Interviewer: A tyrosine on a loop marks this site on our target, a DUF386 domain-containing protein. The binder is a helical minibinder of 66 residues.

The target sequence: MVTDSLTNAKMYYGLGERIAKALQYLQEHDGTRLPLGKTPIDGDQIFALVQDNTTKPKAEGVWEAHRKYIDVQFVAAGVEQMGWAKVDTLTVKKPYDADADYALFDGSGDFLTVSAGSFTIFFPQDGHIPGVAVNDQPSAVRKIVVKVAVD

The starting binder: KKKSLEERLEEVFKDLGYSYELFEVIFEKIKKFLKKNKKDDKKLFKFLRRNGFSPDEVYKILEAMK

Structure prediction before any mutation:
């Protein structure tokens, strides 16, 4: 898992060409002005999901992980907490579904505050809970999730 | 009495914490999907997952579409 300001994105280009393209896309566009919904960046290999969300109480969060896509989750406006744990420390609640690219887990982990201008990268080994309210106080957030194909 | 599909989905999106503007974008995509495809919950699940909804959110959306 990586979490940092988008101003430091160049440090992470070496993680892979598609990750570099995802970070460059976020650097080259005003995230507050991107169209809502799905936008292809490179076919099905790289695409952006732009959402206006309300953060939710921590107790409503469910641990998830993906295998086909890496998540580059950028906060364009507002603030949220993101839960993180290595999936090998979590207990399988729902086995991996290859059609929908997810598995669900029970367990515990660490929660990070991610504010506007910052991103987090979740790899397949990273269990995560996004969209958690800071201090359990729901607030508006504009979020861009760039999905990056592993293969 | 009977709520339309649009009204049911609008309520679900509001309850899930999404903006009305995002609901409008996704509802248009759902309508286009349904015109091109026979209603099939497995295909709809995959479609909604690829539009950025969590599995729990997709189940709530599909329930509202029944």
């Amino acid at each position: 898992m990586v979490t940092d300001s988008l101003t430091n994105a160049k440090m992470y280009y070496g993680l892979g060409e598609r990750i570099a393209k995802a970070l460059q896309y976020l650097q080259e566009h005003d995230g507050t002005r991107l169209p809502l919904g799905k936008t292809p960046i490179d076919g099905d290999q790289i695409f952006a999901l732009v959402q206006d969300n309300t953060t939710k109480p921590k107790a409503e969060g469910v641990w998830e992980a993906h295998r086909k896509y890496i998540d580059v989750q950028f906060v364009a406006a507002g603030v949220e907490q993101m839960g993180w744990a290595k999936v090998d420390t979590l207990t399988v609640k729902k086995p991996y579904d290859a059609d929908a690219d997810y598995a669900l887990f029970d367990g515990s982990g660490d929660f990070l505050t991610v504010s506007a201008g910052s991103f987090t990268i979740f790899f397949p080994q990273d269990g995560h809970i996004p969209g958690v309210a800071v201090n359990d106080q729901p607030s508006a957030v504009r979020k861009i999730v760039v999905k990056v194909a592993v293969d | 009495k009977k709520k339309s599909l649009e009204e049911r989905l609008e309520e679900v999106f509001k309850d899930l914490g999404y903006s009305y503007e995002l609901f409008e974008v996704i509802f248009e995509k759902i309508k286009k999907f349904l015109k091109k495809n026979k209603k099939d919950d497995k295909k709809l699940f995959k479609f909604l997952r690829r539009n950025g909804f969590s599995p729990d959110e997709v189940y709530k959306i599909l329930e509202a579409m029944k």

How do they meet?

Designer: That tyrosine, the target's Tyr102, lies against binder Phe45, Arg49 and Pro55. A binder loop hydrogen-bonds along the target strand around Asp52 and Thr54, while the binder's second helix covers target Leu36. All structures and outcomes here are computed predictions, not laboratory measurements.

Interviewer: In the first round, is the Phe45Ile variant a weaker or stronger partner for the target?

Designer: Weaker, the prediction suggests. Phe45, on the binder's third helix, rests against target Ala100 and Tyr102, and with isoleucine the binder cannot be placed reliably. A smaller, branched side chain probably covers that patch less well than a flat ring.

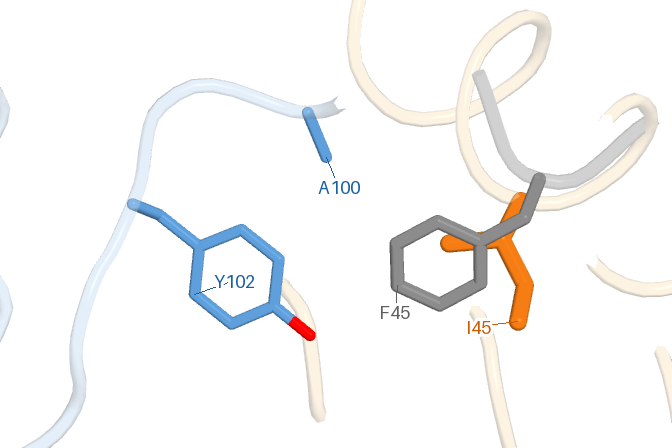
Phe45Ile, with the old side chain gray, the new one orange, and target Ala100 and Tyr102 blue. Only one of the repeated predictions is pictured each time, with dashes for its possible hydrogen bonds; the text follows the consensus of the predictions, so the two can differ.

Interviewer: True or false: Leu16Phe + Leu22Gly + Asn51Ser weakens binding.

Designer: True, it is predicted to weaken, and no dependable arrangement emerges. Originally, binder Leu16 bonds through its backbone to target Lys56, binder Leu22 leans on target Leu36 and Gln51, and binder Asn51 only grazes the surface. Glycine may cost packing and helix stability, but the mutations aren't separated.

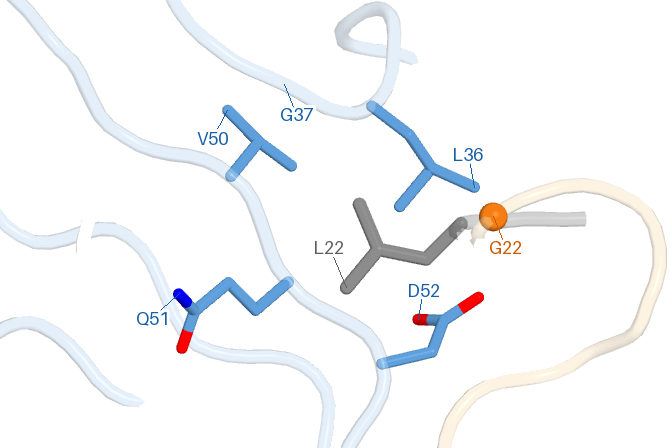
Leu22Gly, overlaid on the earlier design's pose, near target Leu36 and Gln51.

Interviewer: Is Ser19Gln + Leu22His + Lys29His expected to increase affinity?

Designer: No, a decrease is expected, and the binder's placement becomes uncertain. Its Ser19 originally pairs backbones with target Asp52, and its Lys29 just brushes target Lys38. Polar histidine might suit target Leu36 less than leucine does, though any of these changes could be responsible.

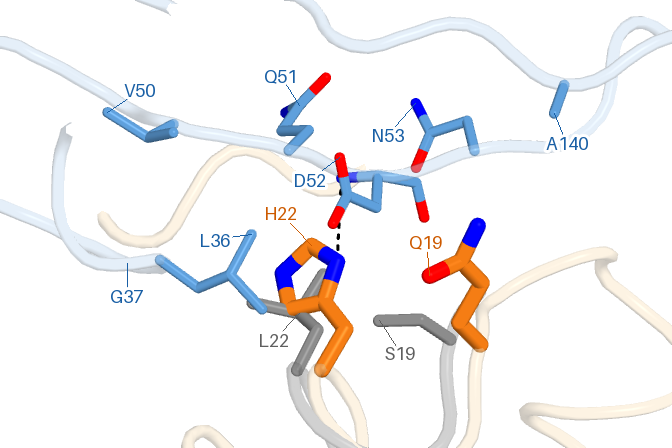
Leu22His and Ser19Gln beside target Leu36, Gln51, Asp52 and Asn53.

Interviewer: What's the likely effect of Gly17Ile?

Designer: Likely a loss in predicted binding. Gly17, in the binder's loop, forms backbone hydrogen bonds with target Thr54, whereas the variant finds no convincing fit. Glycine allows close approaches and backbone angles that isoleucine resists, which this loop may need.

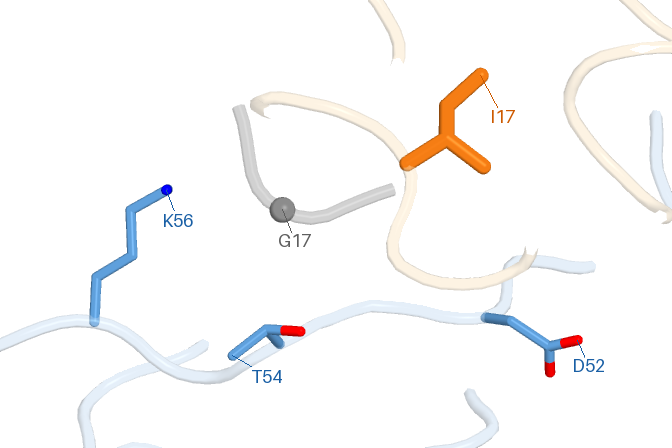
Gly17Ile, overlaid on the earlier design's pose, with target Asp52, Thr54 and Lys56.

Interviewer: Does Leu16Gln make a weaker or stronger partner?

Designer: Apparently neither, as modelled. The backbone bond from the binder's first helix to target Lys56 gives way to a light touch, yet leucine itself seems dispensable. The starting sequence remains the best design so far.

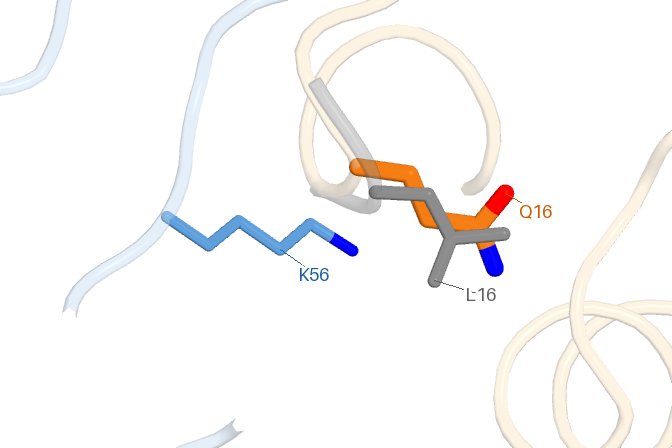
Leu16Gln next to target Lys56.

Interviewer: True or false: Arg49Glu makes this a weaker binder.

Designer: True, by prediction. Binder Arg49 lies against target Ala100 and Tyr102 and donates a hydrogen bond to that alanine's backbone. With glutamate, the complex is poorly defined. Its negative charge may be unwelcome near acidic target residues such as Glu64.

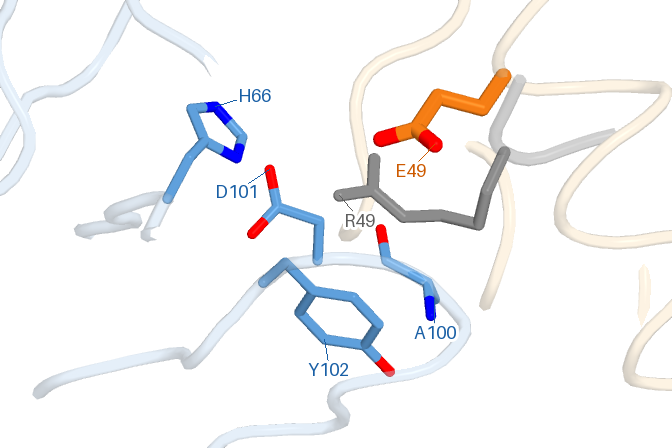
Arg49Glu with target His66, Ala100, Asp101 and Tyr102.

Interviewer: Is Leu22Tyr expected to raise affinity?

Designer: Yes, a large increase is expected. Tyrosine keeps the second helix's packing against target Leu36 and Gln51 and adds a hydrogen bond to that glutamine. A broad ring with a polar tip plausibly suits this partly greasy, partly polar patch. Binder Arg50 also ends up near target Lys38, a like charge. This becomes the best design so far.

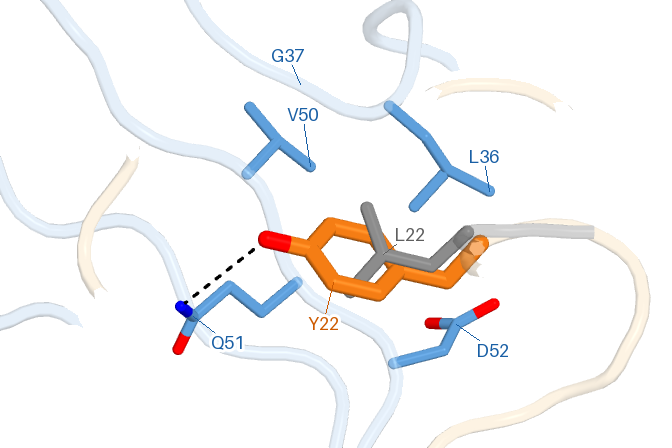
Leu22Tyr beside target Leu36, Gln51 and Asp52.

Interviewer: On that background, what's the likely effect of Arg50Glu?

Designer: Likely no real change in computed binding. The binder's third helix loses the positive charge near target Lys38, but glutamate only skims the target's Lys38, Phe47 and Leu49. Perhaps the repulsion costs little. Arginine stays.

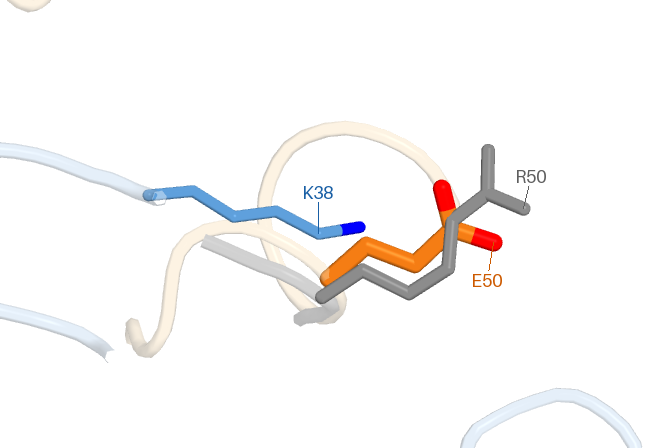
Arg50Glu near target Lys38.

Interviewer: Is the Val25Phe + Pro55Arg + Tyr59Ile variant a weaker or stronger partner?

Designer: Far weaker, it appears from the prediction, with no trustworthy placement. Beforehand, binder Val25 sits against target Leu36. On the binder's fourth helix, Pro55 meets target Tyr102, and Tyr59 lightly touches target Lys94 and Tyr102. Bulky replacements for valine and proline could crowd the interface, but no mutation can be singled out.

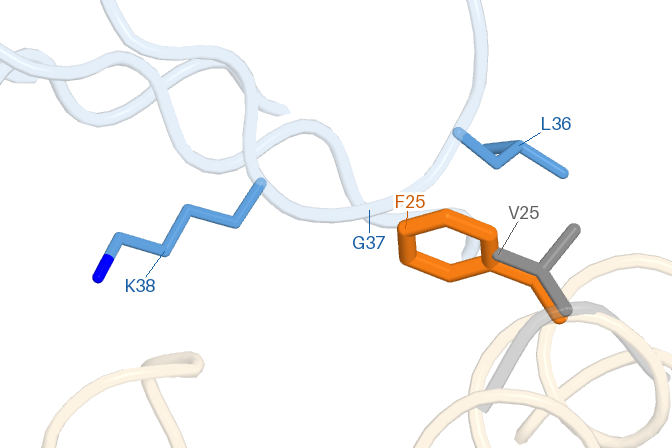
Val25Phe, overlaid on the earlier design's pose, with target Leu36, Gly37 and Lys38.

Interviewer: True or false: Tyr18Lys weakens binding.

Designer: False, predicted binding strengthens, and the mutation is kept. In the binder's loop, tyrosine rests on target Asn53, whereas lysine hydrogen-bonds to it. Binder Ser19 trades its backbone pairing with target Asp52 for a different hydrogen bond, and binder Tyr22 now reaches that aspartate too. A flexible hydrogen-bond donor may help the loop settle on this polar strand.

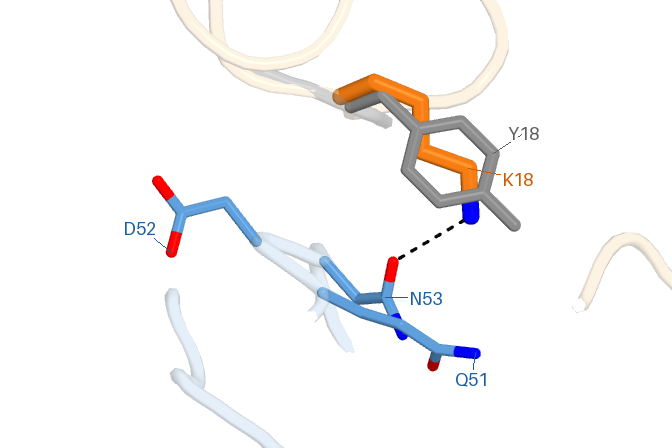
Tyr18Lys alongside target Gln51, Asp52 and Asn53.

Interviewer: Is Lys42Arg + Ser54Leu + Asp56Gln expected to increase affinity?

Designer: Yes, an increase is expected, and all three carry forward. None of the old residues holds a steady contact. Now binder Arg42, on the third helix, forms salt bridges with target Asp97 and Asp99. The binder's loop residue Leu54 nestles against target Pro130, and its Gln56 grazes target Glu60 and Val62. Charge pairing and nonpolar packing could both help, but their shares are unknown.

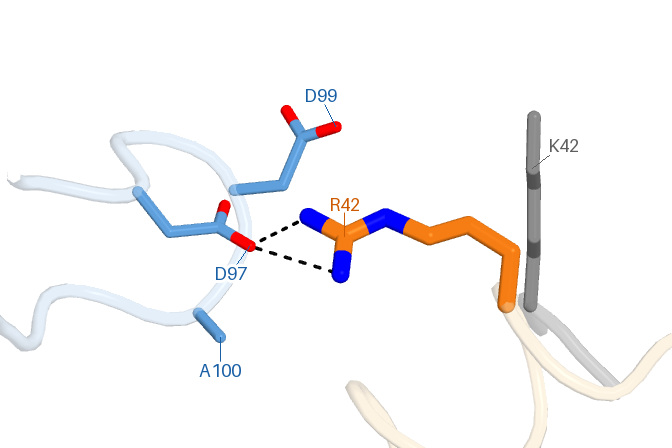
Lys42Arg with target Asp97, Asp99 and Ala100.

Interviewer: What's the likely effect of Arg49Met?

Designer: Likely a gain in modelled binding, so it joins the best design so far. By now, binder Arg49 has a salt bridge with target Glu64. Methionine gives that up but still lies against target Ala100 and Tyr102. Given the glutamate result, I infer that the position favors a long nonpolar chain that packs without burying a charge.

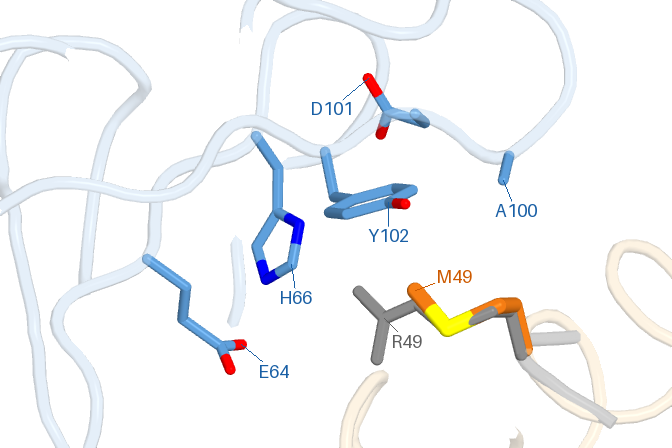
Arg49Met among target Glu64, Ala100 and Tyr102.

Interviewer: Does Asn51Gln give a weaker or stronger partner?

Designer: Apparently neither, in the prediction. The binder's asparagine brushes target Lys38 and Leu49, and the longer amide adds only a faint touch on the target's own Gln51. It isn't kept.

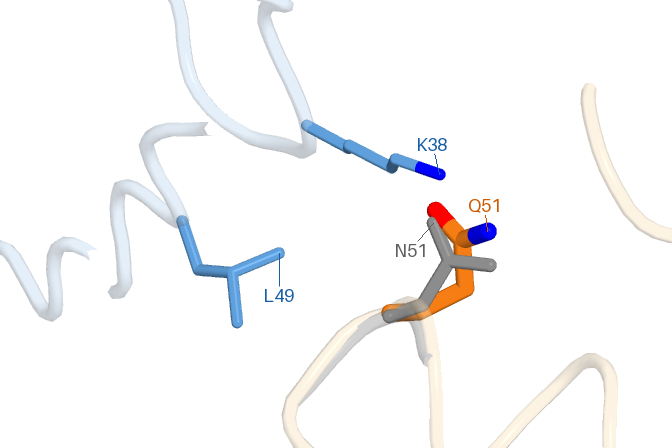
Asn51Gln near target Lys38 and Leu49.

Interviewer: True or false: Phe45Ser makes this a weaker binder.

Designer: True, it is predicted to be weaker. The ring's packing against target Ala100 and Tyr102 disappears, and serine makes no lasting contact. Together with the isoleucine round, that suggests a need for a large, probably aromatic surface.

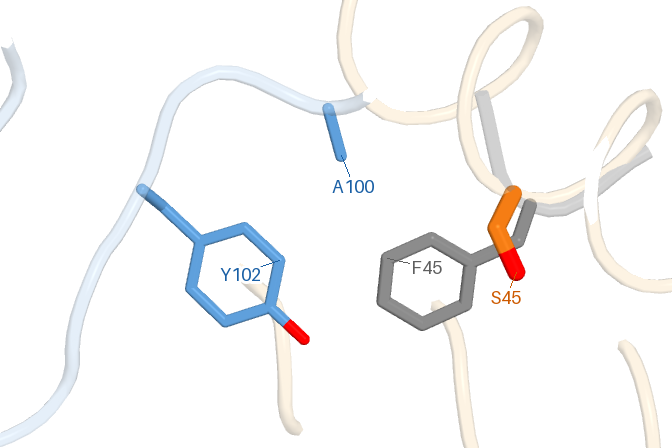
Phe45Ser beside target Ala100 and Tyr102.

Interviewer: Is Tyr22His expected to raise affinity?

Designer: No, a decrease is expected. The binder's tyrosine spans target Leu36, Gln51 and Asp52, while histidine retains only the glutamine. The smaller, more polar ring seems unable to cover the patch.

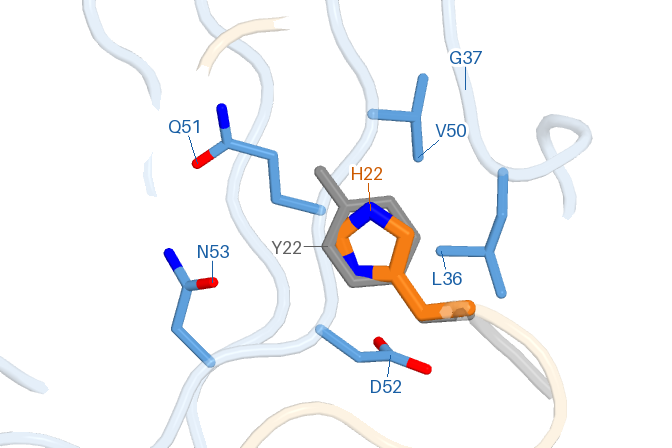
Tyr22His with target Leu36, Gln51 and Asp52.

Interviewer: What's the likely effect of Arg50Glu on the current background?

Designer: Again, likely no real change in predicted binding. Binder Arg50 now has a salt bridge with target Asp44 and leans on target Phe47, while remaining near target Lys38. Glutamate makes only glancing contacts. Losing attraction and repulsion together may even out, and arginine stays.

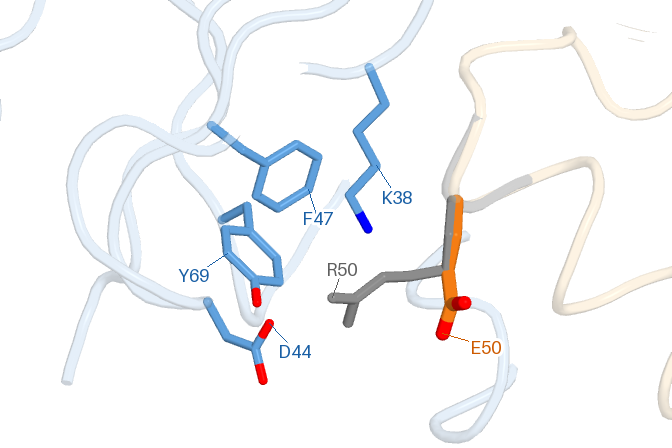
Arg50Glu among target Lys38, Asp44, Phe47 and Tyr69.

Interviewer: Is the Val12Ala variant a weaker or stronger partner?

Designer: Apparently neither, as computed. At this position on the binder's first helix, neither residue steadily touches the target, and valine is retained.

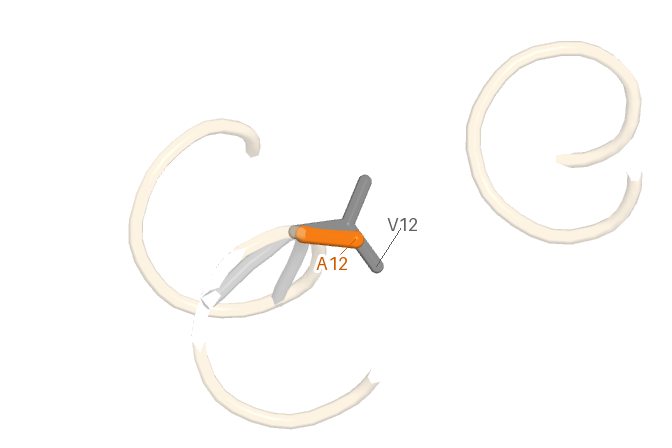
Val12Ala, with no target residue close enough to be drawn.

Interviewer: Which design comes out best overall?

Designer: The one carrying Tyr18Lys + Leu22Tyr + Lys42Arg + Arg49Met + Ser54Leu + Asp56Gln. It is predicted to bind far better than the start, with a confidently modelled interface.

Its sequence: KKKSLEERLEEVFKDLGKSYEYFEVIFEKIKKFLKKNKKDDRKLFKFLMRNGFLPQEVYKILEAMK

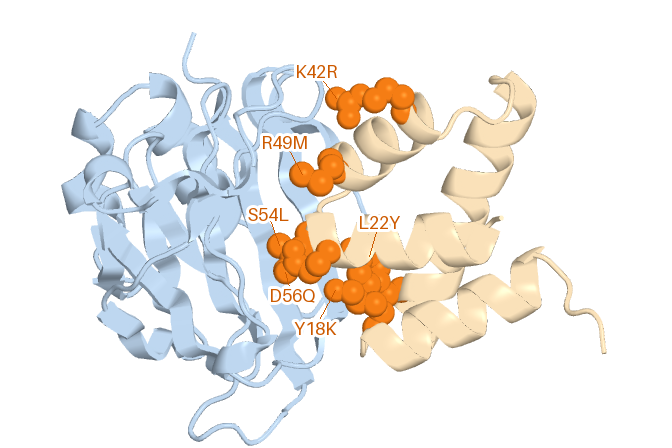
The whole final complex, with the target pale blue, the binder pale orange, and side chains that differ from the start as orange spheres.

Interviewer: So what does this target want from a binder?

Designer: The predictions favor two packed patches with a hydrogen-bonded loop alongside. Around target Ala100 and Tyr102, they favor an aromatic ring at binder position 45 and a long nonpolar chain at 49, with binder Pro55 beside them. Across target Leu36, Gln51 and Asp52, they favor tyrosine at binder position 22, the largest single gain.

Along the target strand, the preferred binder loop has glycine at 17 and a flexible donor such as lysine at 18. Binder Arg42 facing target Asp99, binder Leu54 on target Pro130 and binder Gln56 are supported only as a group. Binder positions 12, 16, 50 and 51 tolerate the single mutations tried.

On the binder, the predictions argue against shrinking Phe45 or Tyr22, putting a negative charge at 49, adding bulk at 17, or combining bulky residues at 25 and 55 with the loss of Tyr59.